The starting design was a 114-residue nanobody that sat with all three CDR loops against a largely helical patch of its target, a DUF3263 domain-containing protein from Microbacterium. The structures and binding effects described here may be plausible, but all were computed and none was measured.

Target sequence: MASWPAMPAPTPADLLDFERAHPRHNGSKEEKIIRELGIGPARYYQLLARVAASPEGMQHDPLTARRVRERGSRRLVA

Starting nanobody: QVQLVESGGGLVQAEGSLRLSCLVSGDTFSRAILGWYRQAPGKQREFVARIFSSGNTFYADSVRGRFTISKDNSKKTLYLQMGSLQPEDTAVYYCRLSSYGEYWGQGTQVTVSS

Here is the predicted structure of the unmutated complex.
Amino acid sequence: MASWPAMPAPTPADLLDFERAHPRHNGSKEEKIIRELGIGPARYYQLLARVAASPEGMQHDPLTARRVRERGSRRLVA
Amino acid sequence: QVQLVESGGGLVQAEGSLRLSCLVSGDTFSRAILGWYRQAPGKQREFVARIFSSGNTFYADSVRGRFTISKDNSKKTLYLQMGSLQPEDTAVYYCRLSSYGEYWGQGTQVTVSS
Repeated sequence: MASWPAMPAPTPADLLDFERAHPRHNGSKEEKIIRELGIGPARYYQLLARVAASPEGMQHDPLTARRVRERGSRRLVA
Repeated sequence: QVQLVESGGGLVQAEGSLRLSCLVSGDTFSRAILGWYRQAPGKQREFVARIFSSGNTFYADSVRGRFTISKDNSKKTLYLQMGSLQPEDTAVYYCRLSSYGEYWGQGTQVTVSS
């Protein structure tokens, strides 16, 4: 069974632009991730974490990338 | 403050073309996610096209191949080139900007006659 993708995959810039536009986690953001990026919220955050650590992401939006990395690190601290 | 002003709507015969413009005031244009939506009478507003700051574009299936979204950062203007227009494309077309919030234009009427 093949599903025709509704949209191409988001680029590193697209993910950071979206995160900047919607910084708070909530149900409205989750709906927008599906509708506007064509991916699930879990996939979004997986990709966002990779992009925030990547040279392309840090070059595109270093402040948003740093905030994403800092939020991820905080979740691992006891 | 961000303001969006659409123009270019009008009456056109089927198979015709129109170019919509959306002039944006404010500093956020080049970094914003931009798009076009439309609403026909008695229907919900629906997605038409989106362009990210990367230049990556997305289209609704119903307009793919007929419509082209583009922008000019120096003029702070978003465009929708509409070709092969059909009566079902008749709607009020809205531009949308998303950055540190969501902003909508007032809409411009497109009417496609057969």

Residues are numbered sequentially along each chain, not by an antibody scheme. In CDR1, Arg31 made a backbone hydrogen bond to target Arg20, and Ile33 lay against target Asp17 and Phe18. In CDR2, Arg50 met target Glu36, Phe52 and Phe58 supplied aromatic surface, and Ser53, Ser54 and Asn56 hydrogen-bonded to target aspartates. From CDR3, Arg96 formed a salt bridge with target Glu36, and Tyr100 rested on target Arg20. This design was the first baseline.

The first round changed the binder's phenylalanine 52 to proline and serine 53 to alanine, and predicted binding was weaker. Phe52 had covered target Asp14 and Leu37, and Ser53 had hydrogen-bonded to target Asp17. The variant could not be placed reliably. Losing the ring, losing the hydroxyl or constraining the loop with proline could each have contributed.

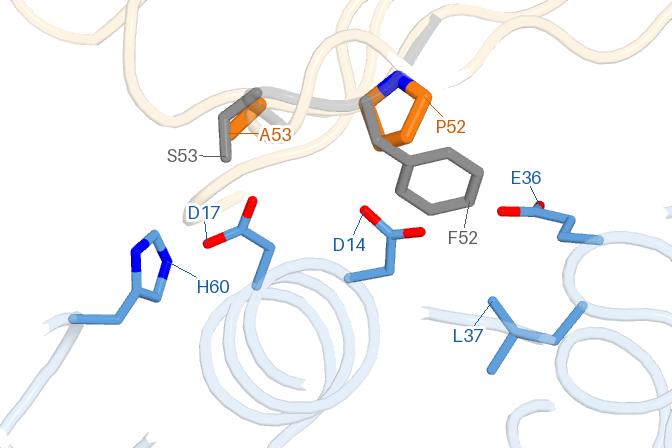
Phenylalanine 52 to proline and serine 53 to alanine, overlaid on the earlier pose near target Asp14, Asp17 and Leu37, with old side chains gray, new ones orange and target residues blue. In every panel, a dashed line is a polar contact in that particular model; only those that persist from model to model count as bonds in the text.

Changing tyrosine 100 to tryptophan was predicted to impair binding. The tyrosine had leaned on target Arg20, and no dependable pose emerged with tryptophan. Its larger double ring may have fitted that surface poorly.

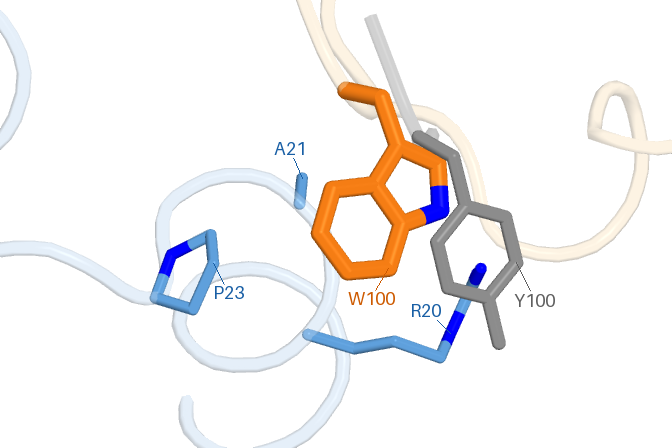
Tyrosine 100 to tryptophan, beside target Arg20, Ala21 and Pro23.

Serine 53 to glycine left predicted binding about the same and was not kept. The hydrogen bond to target Asp17 disappeared, while binder Arg50 gained a salt bridge with target Glu36 and binder Arg96 came near the like charge of target Lys32. The serine's bond seemed dispensable, or its loss was offset.

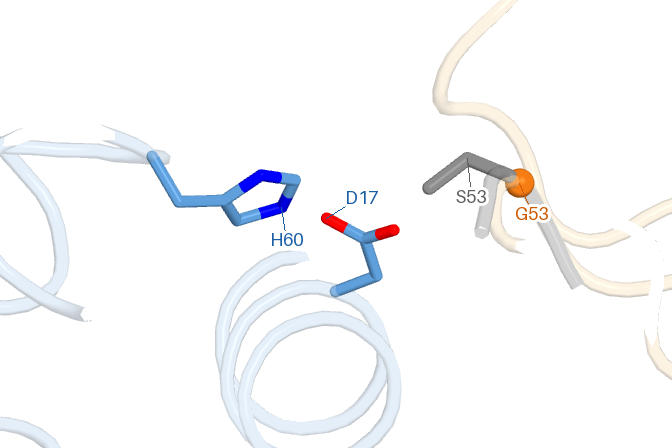
Serine 53 to glycine, with target Asp17 and His60.

For tyrosine 100 to threonine, the predicted effect was negative. The variant had no trustworthy placement, perhaps because a short, branched side chain could not replace the ring against target Arg20.

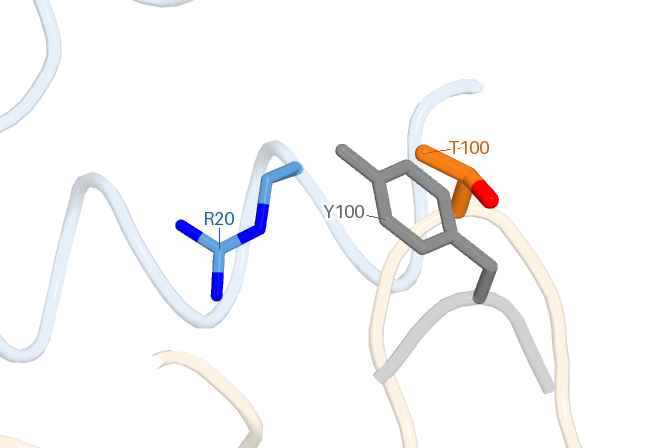
Tyrosine 100 to threonine, next to target Arg20.

The fifth round, phenylalanine 58 to tyrosine, made little predicted difference, so phenylalanine stayed. The old ring touched target Met7 and Pro8, and the new one Met7 alone. The added hydroxyl found no hydrogen-bonding partner on the target.

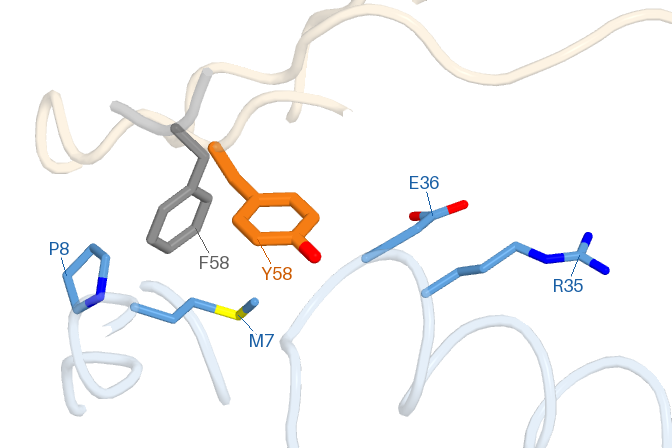
Phenylalanine 58 to tyrosine, near target Met7 and Pro8.

Together, tyrosine 100 to serine and glycine 101 to serine were expected to hurt. They removed the ring from target Arg20 and added a side chain where glycine had grazed target Ala21. The resulting pose was uncertain, and the two effects could not be separated.

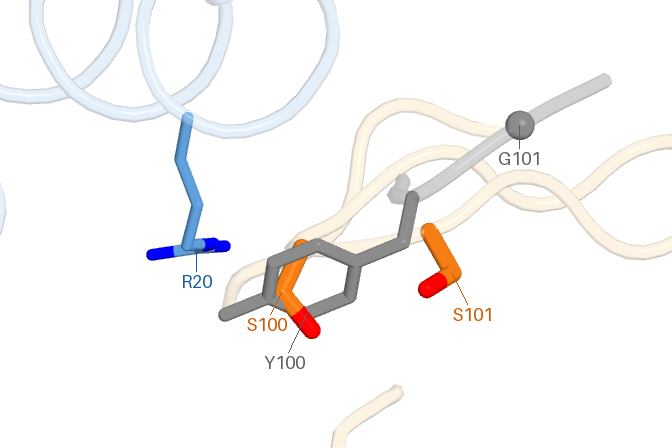
Tyrosine 100 to serine and glycine 101 to serine, with target Arg20.

Glycine 101 to glutamine, made alone, was predicted to weaken binding. Glycine's faint contact with target Ala21 did not explain this, and the variant gave no reliable structure of the complex. The loop may have needed glycine's small size or backbone freedom.

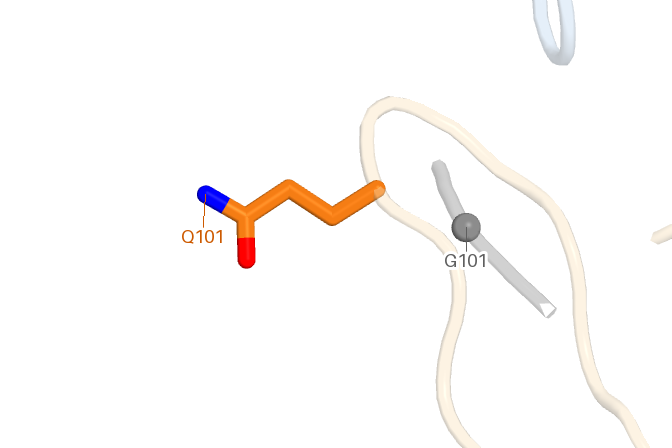
Glycine 101 to glutamine, with no target residue close enough to draw.

With serine 99 to tyrosine, predicted binding was much stronger, and the variant became the baseline. Serine had only brushed target Arg20 and Ala21. Tyrosine packed against that arginine, and the backbones of binder residues 99 and 101 both hydrogen-bonded to the backbone of target Ala21. Binder Arg50 also gained a salt bridge with target Glu36. Aromatic rings pair well with arginine's long chain and flat charged end, and this contact probably helped seat the whole loop.

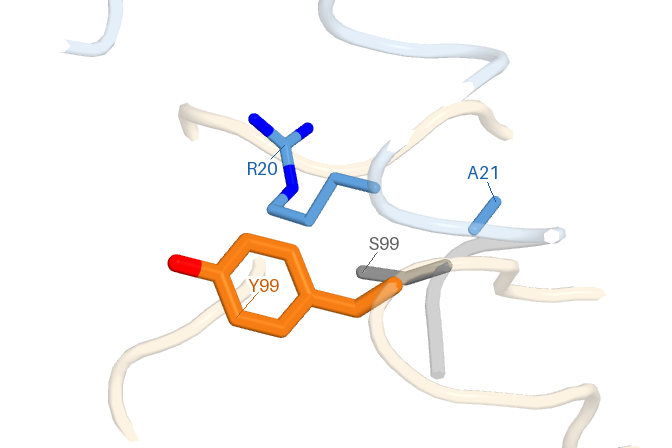
Serine 99 to tyrosine, beside target Arg20 and Ala21.

Isoleucine 33 to valine had a strongly negative predicted effect. Isoleucine had fitted against target Asp17 and Phe18, and shortening it by a single carbon left the binding mode unresolved. This suggested a closely fitted spot that needed filling.

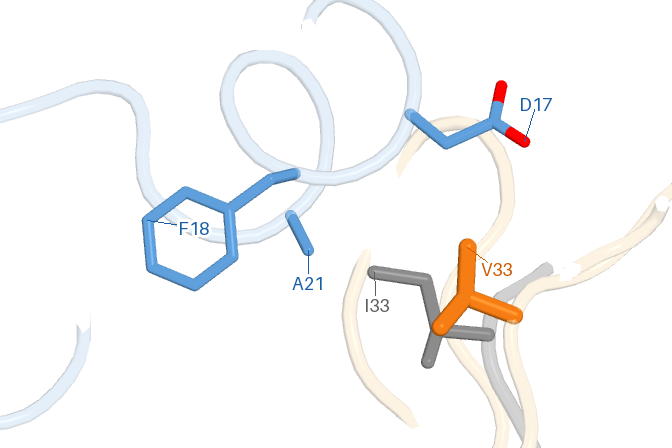
Isoleucine 33 to valine, near target Asp17, Phe18 and Ala21.

In the tenth round, phenylalanine 58 to isoleucine was predicted to impair binding. Contact with target Met7 survived but that with Pro8 did not, although binder Tyr99 gained a backbone hydrogen bond to target Arg20. Tyrosine had given up the same proline contact without penalty, so the missing flat ring was the likelier cause.

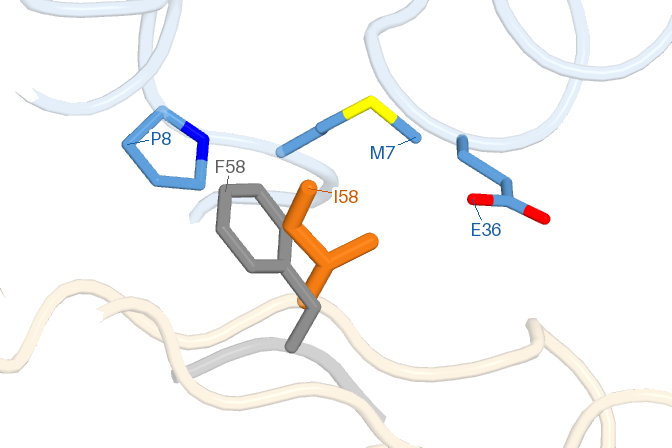
Phenylalanine 58 to isoleucine, with target Met7, Pro8 and Glu36.

Serine 54 to tyrosine was predicted to strengthen binding and joined Tyr99 in the baseline. It traded a hydrogen bond to target Asp14 for packing against target Ala13 and His60, plus a hydrogen bond to that histidine. The longer side chain apparently reached surface that serine could not. Elsewhere, binder Phe52 picked up target Asp17, and binder Tyr100 formed a main-chain hydrogen bond with target Arg20, while Tyr99 lost its own to target Ala21.

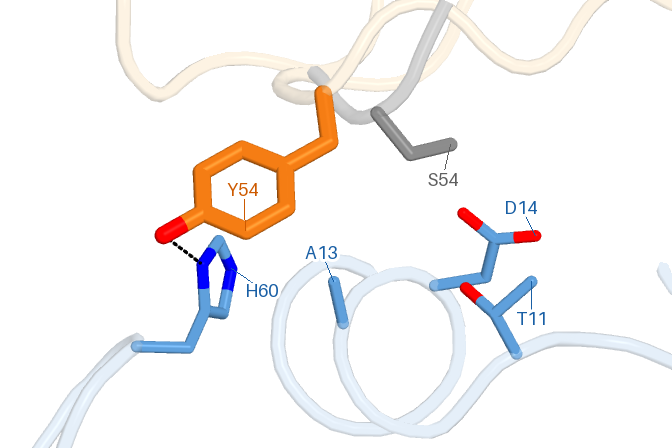
Serine 54 to tyrosine, among target Ala13, Asp14 and His60.

Predicted binding was far weaker after changing isoleucine 33 to tyrosine. No convincing pose was found, plausibly because the ring was too bulky for the space beside target Asp17 and Phe18. Taken with valine, this pointed to a narrow tolerance for size.

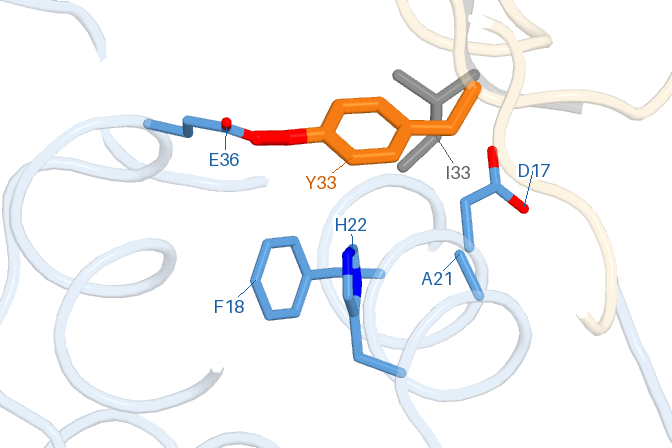
Isoleucine 33 to tyrosine, near target Asp17, Phe18 and His22.

Tyrosine 100 to isoleucine was expected to hurt considerably. In this baseline the tyrosine touched target Arg20 and Pro23 and hydrogen-bonded to target Arg67 and the Arg20 backbone. Isoleucine kept only the packing against Arg20. The binder also lost the contacts of Ile33 with target Phe18, Arg96 with target Glu36 and Gly101 with target Ala21. New backbone bonds from binder Tyr99 apparently could not compensate.

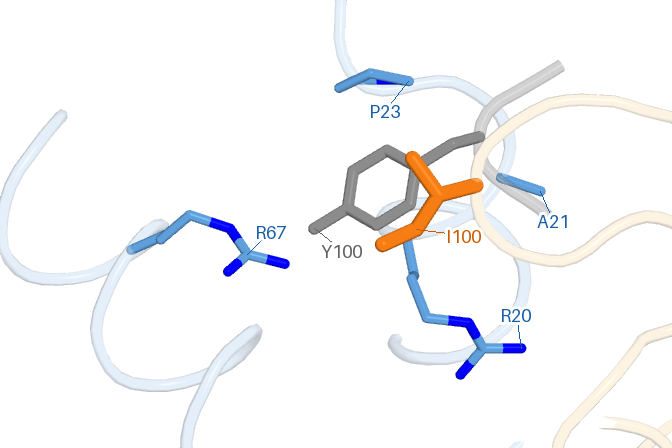
Tyrosine 100 to isoleucine, with target Arg20, Pro23 and Arg67.

The next round paired arginine 31 to glutamine with tyrosine 54 to asparagine, and the predicted effect was strongly negative. Arg31 had made a backbone hydrogen bond to target Arg20, and Tyr54 had engaged target Ala13 and His60. Losing the ring may have mattered, but with no secure pose, neither change could be singled out.

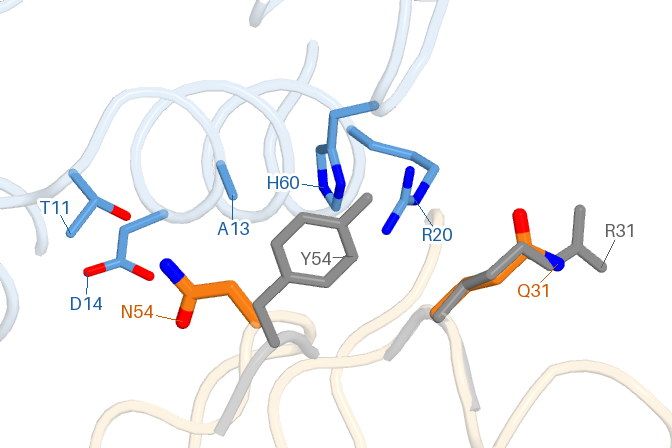
Arginine 31 to glutamine and tyrosine 54 to asparagine, overlaid on the earlier pose near target Ala13, Arg20 and His60.

Phenylalanine 52 to leucine was predicted to weaken binding sharply. The ring had spanned target Asp14, Asp17 and Leu37, whereas the leucine variant could not be positioned with confidence. Hydrophobicity alone seemed insufficient without a broad aromatic face.

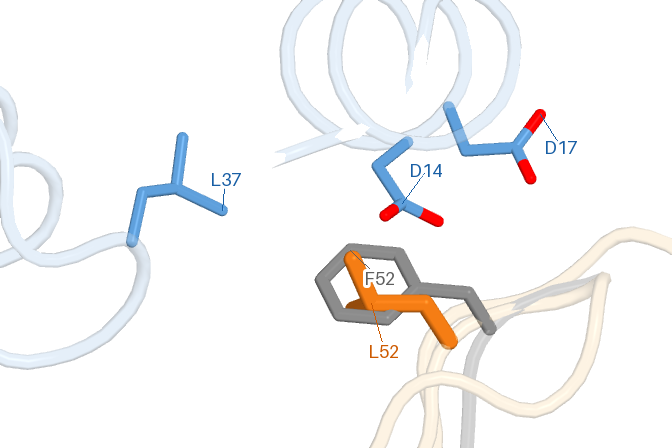
Phenylalanine 52 to leucine, beside target Asp14, Asp17 and Leu37.

Tyrosine 99 to aspartate, combined with tyrosine 100 to glutamine, had a roughly neutral predicted effect, and both tyrosines were retained. The new residues still lay against target Arg20, now joined by binder Arg31. Aspartate added a salt bridge to the target arginine, while glutamine made main-chain hydrogen bonds with target Arg20 and Ala21. These polar contacts may have balanced those lost with target Pro23 and Arg67.

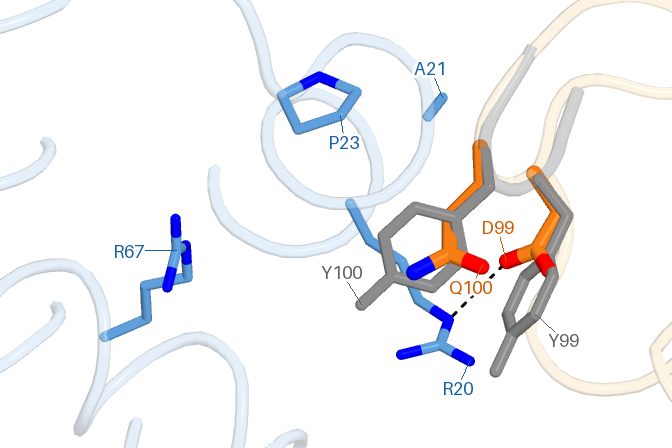
Tyrosine 99 to aspartate and tyrosine 100 to glutamine, with target Arg20, Ala21, Pro23 and Arg67.

Arginine 50 to asparagine and serine 98 to alanine were together predicted to improve binding, and both entered the baseline. Asparagine replaced the salt bridge to target Glu36 with a hydrogen bond, and residue 98 stayed at the margin, near target Ala21 and now His22. The binder's framework also joined in: Tyr37 hydrogen-bonded to target Glu36, and Phe47 settled against target Arg35 and Glu36. A shorter residue 50 may have made room for this, though neither change was tested alone.

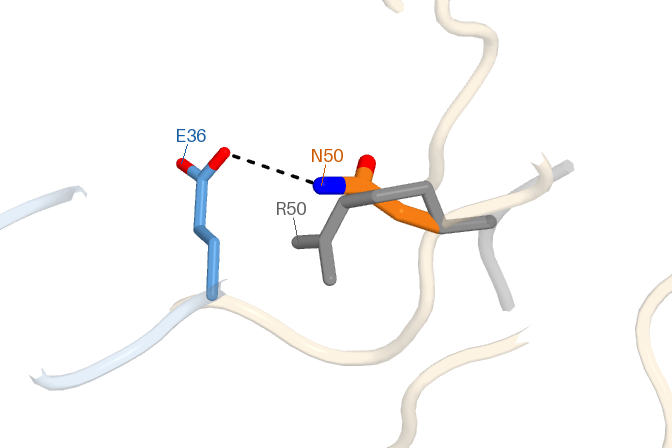
Arginine 50 to asparagine, next to target Glu36.

Predicted binding hardly moved with phenylalanine 52 to tyrosine, which was not adopted. The ring still covered target Asp14, Asp17 and Leu37, losing only the baseline's contact with target Phe18. This supported the idea that aromatic shape mattered most here.

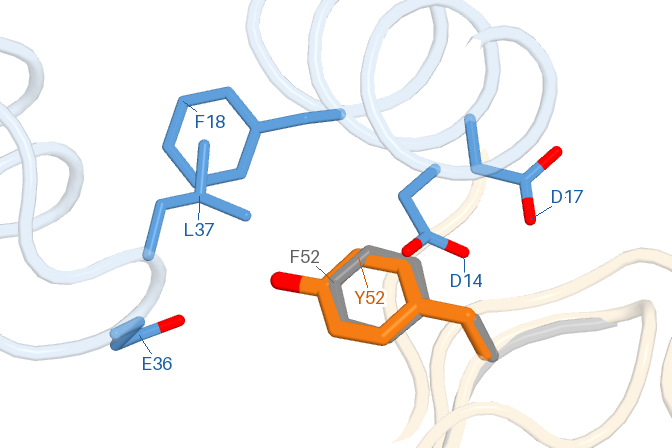
Phenylalanine 52 to tyrosine, among target Asp14, Asp17, Phe18 and Leu37.

Changing tyrosine 59 to valine and tyrosine 99 to histidine was predicted to impair binding severely. Tyr59 had only skimmed target Met7, while Tyr99 had rested on target Arg20, and the variant had no well-defined pose. Histidine may have partnered arginine poorly, or valine may have disturbed the support for CDR2.

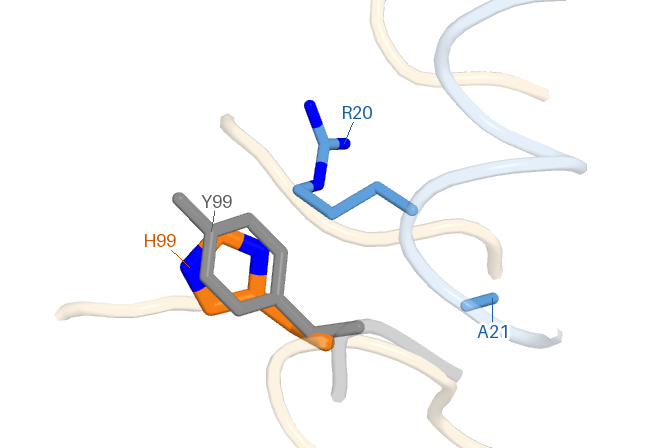
Tyrosine 99 to histidine, overlaid on the earlier pose beside target Arg20 and Ala21.

The best design overall carried arginine 50 to asparagine, serine 54 to tyrosine, serine 98 to alanine and serine 99 to tyrosine. Its interface was modelled with confidence, and its predicted binding was far stronger than at the start.

Final nanobody: QVQLVESGGGLVQAEGSLRLSCLVSGDTFSRAILGWYRQAPGKQREFVANIFSYGNTFYADSVRGRFTISKDNSKKTLYLQMGSLQPEDTAVYYCRLAYYGEYWGQGTQVTVSS

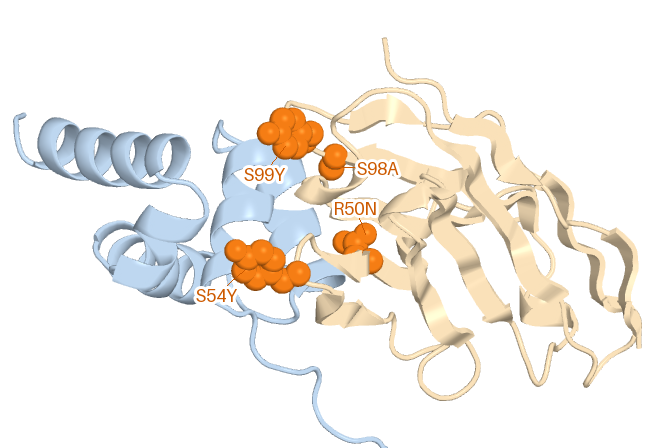
The whole final complex, with the target pale blue, the binder pale orange and the side chains that differ from the start as orange spheres.

For this target, the predictions favored a closely fitted isoleucine at binder position 33, against target Asp17 and Phe18, and aromatic rings along CDR2. Phenylalanine or tyrosine served at 52 and 58, and tyrosine at 54 reached target His60. Around target Arg20 they favored tyrosines at binder positions 99 and 100, with the aspartate and glutamine pair a comparable alternative, followed by glycine at 101. Target Glu36 was best met by the binder's polar Asn50, Tyr37 and Arg96, in a design that also carried Ala98. The predictions argued against shrinking or enlarging binder residue 33, using aliphatic side chains at 52 or 58, replacing Tyr100 on its own, and adding a side chain at 101.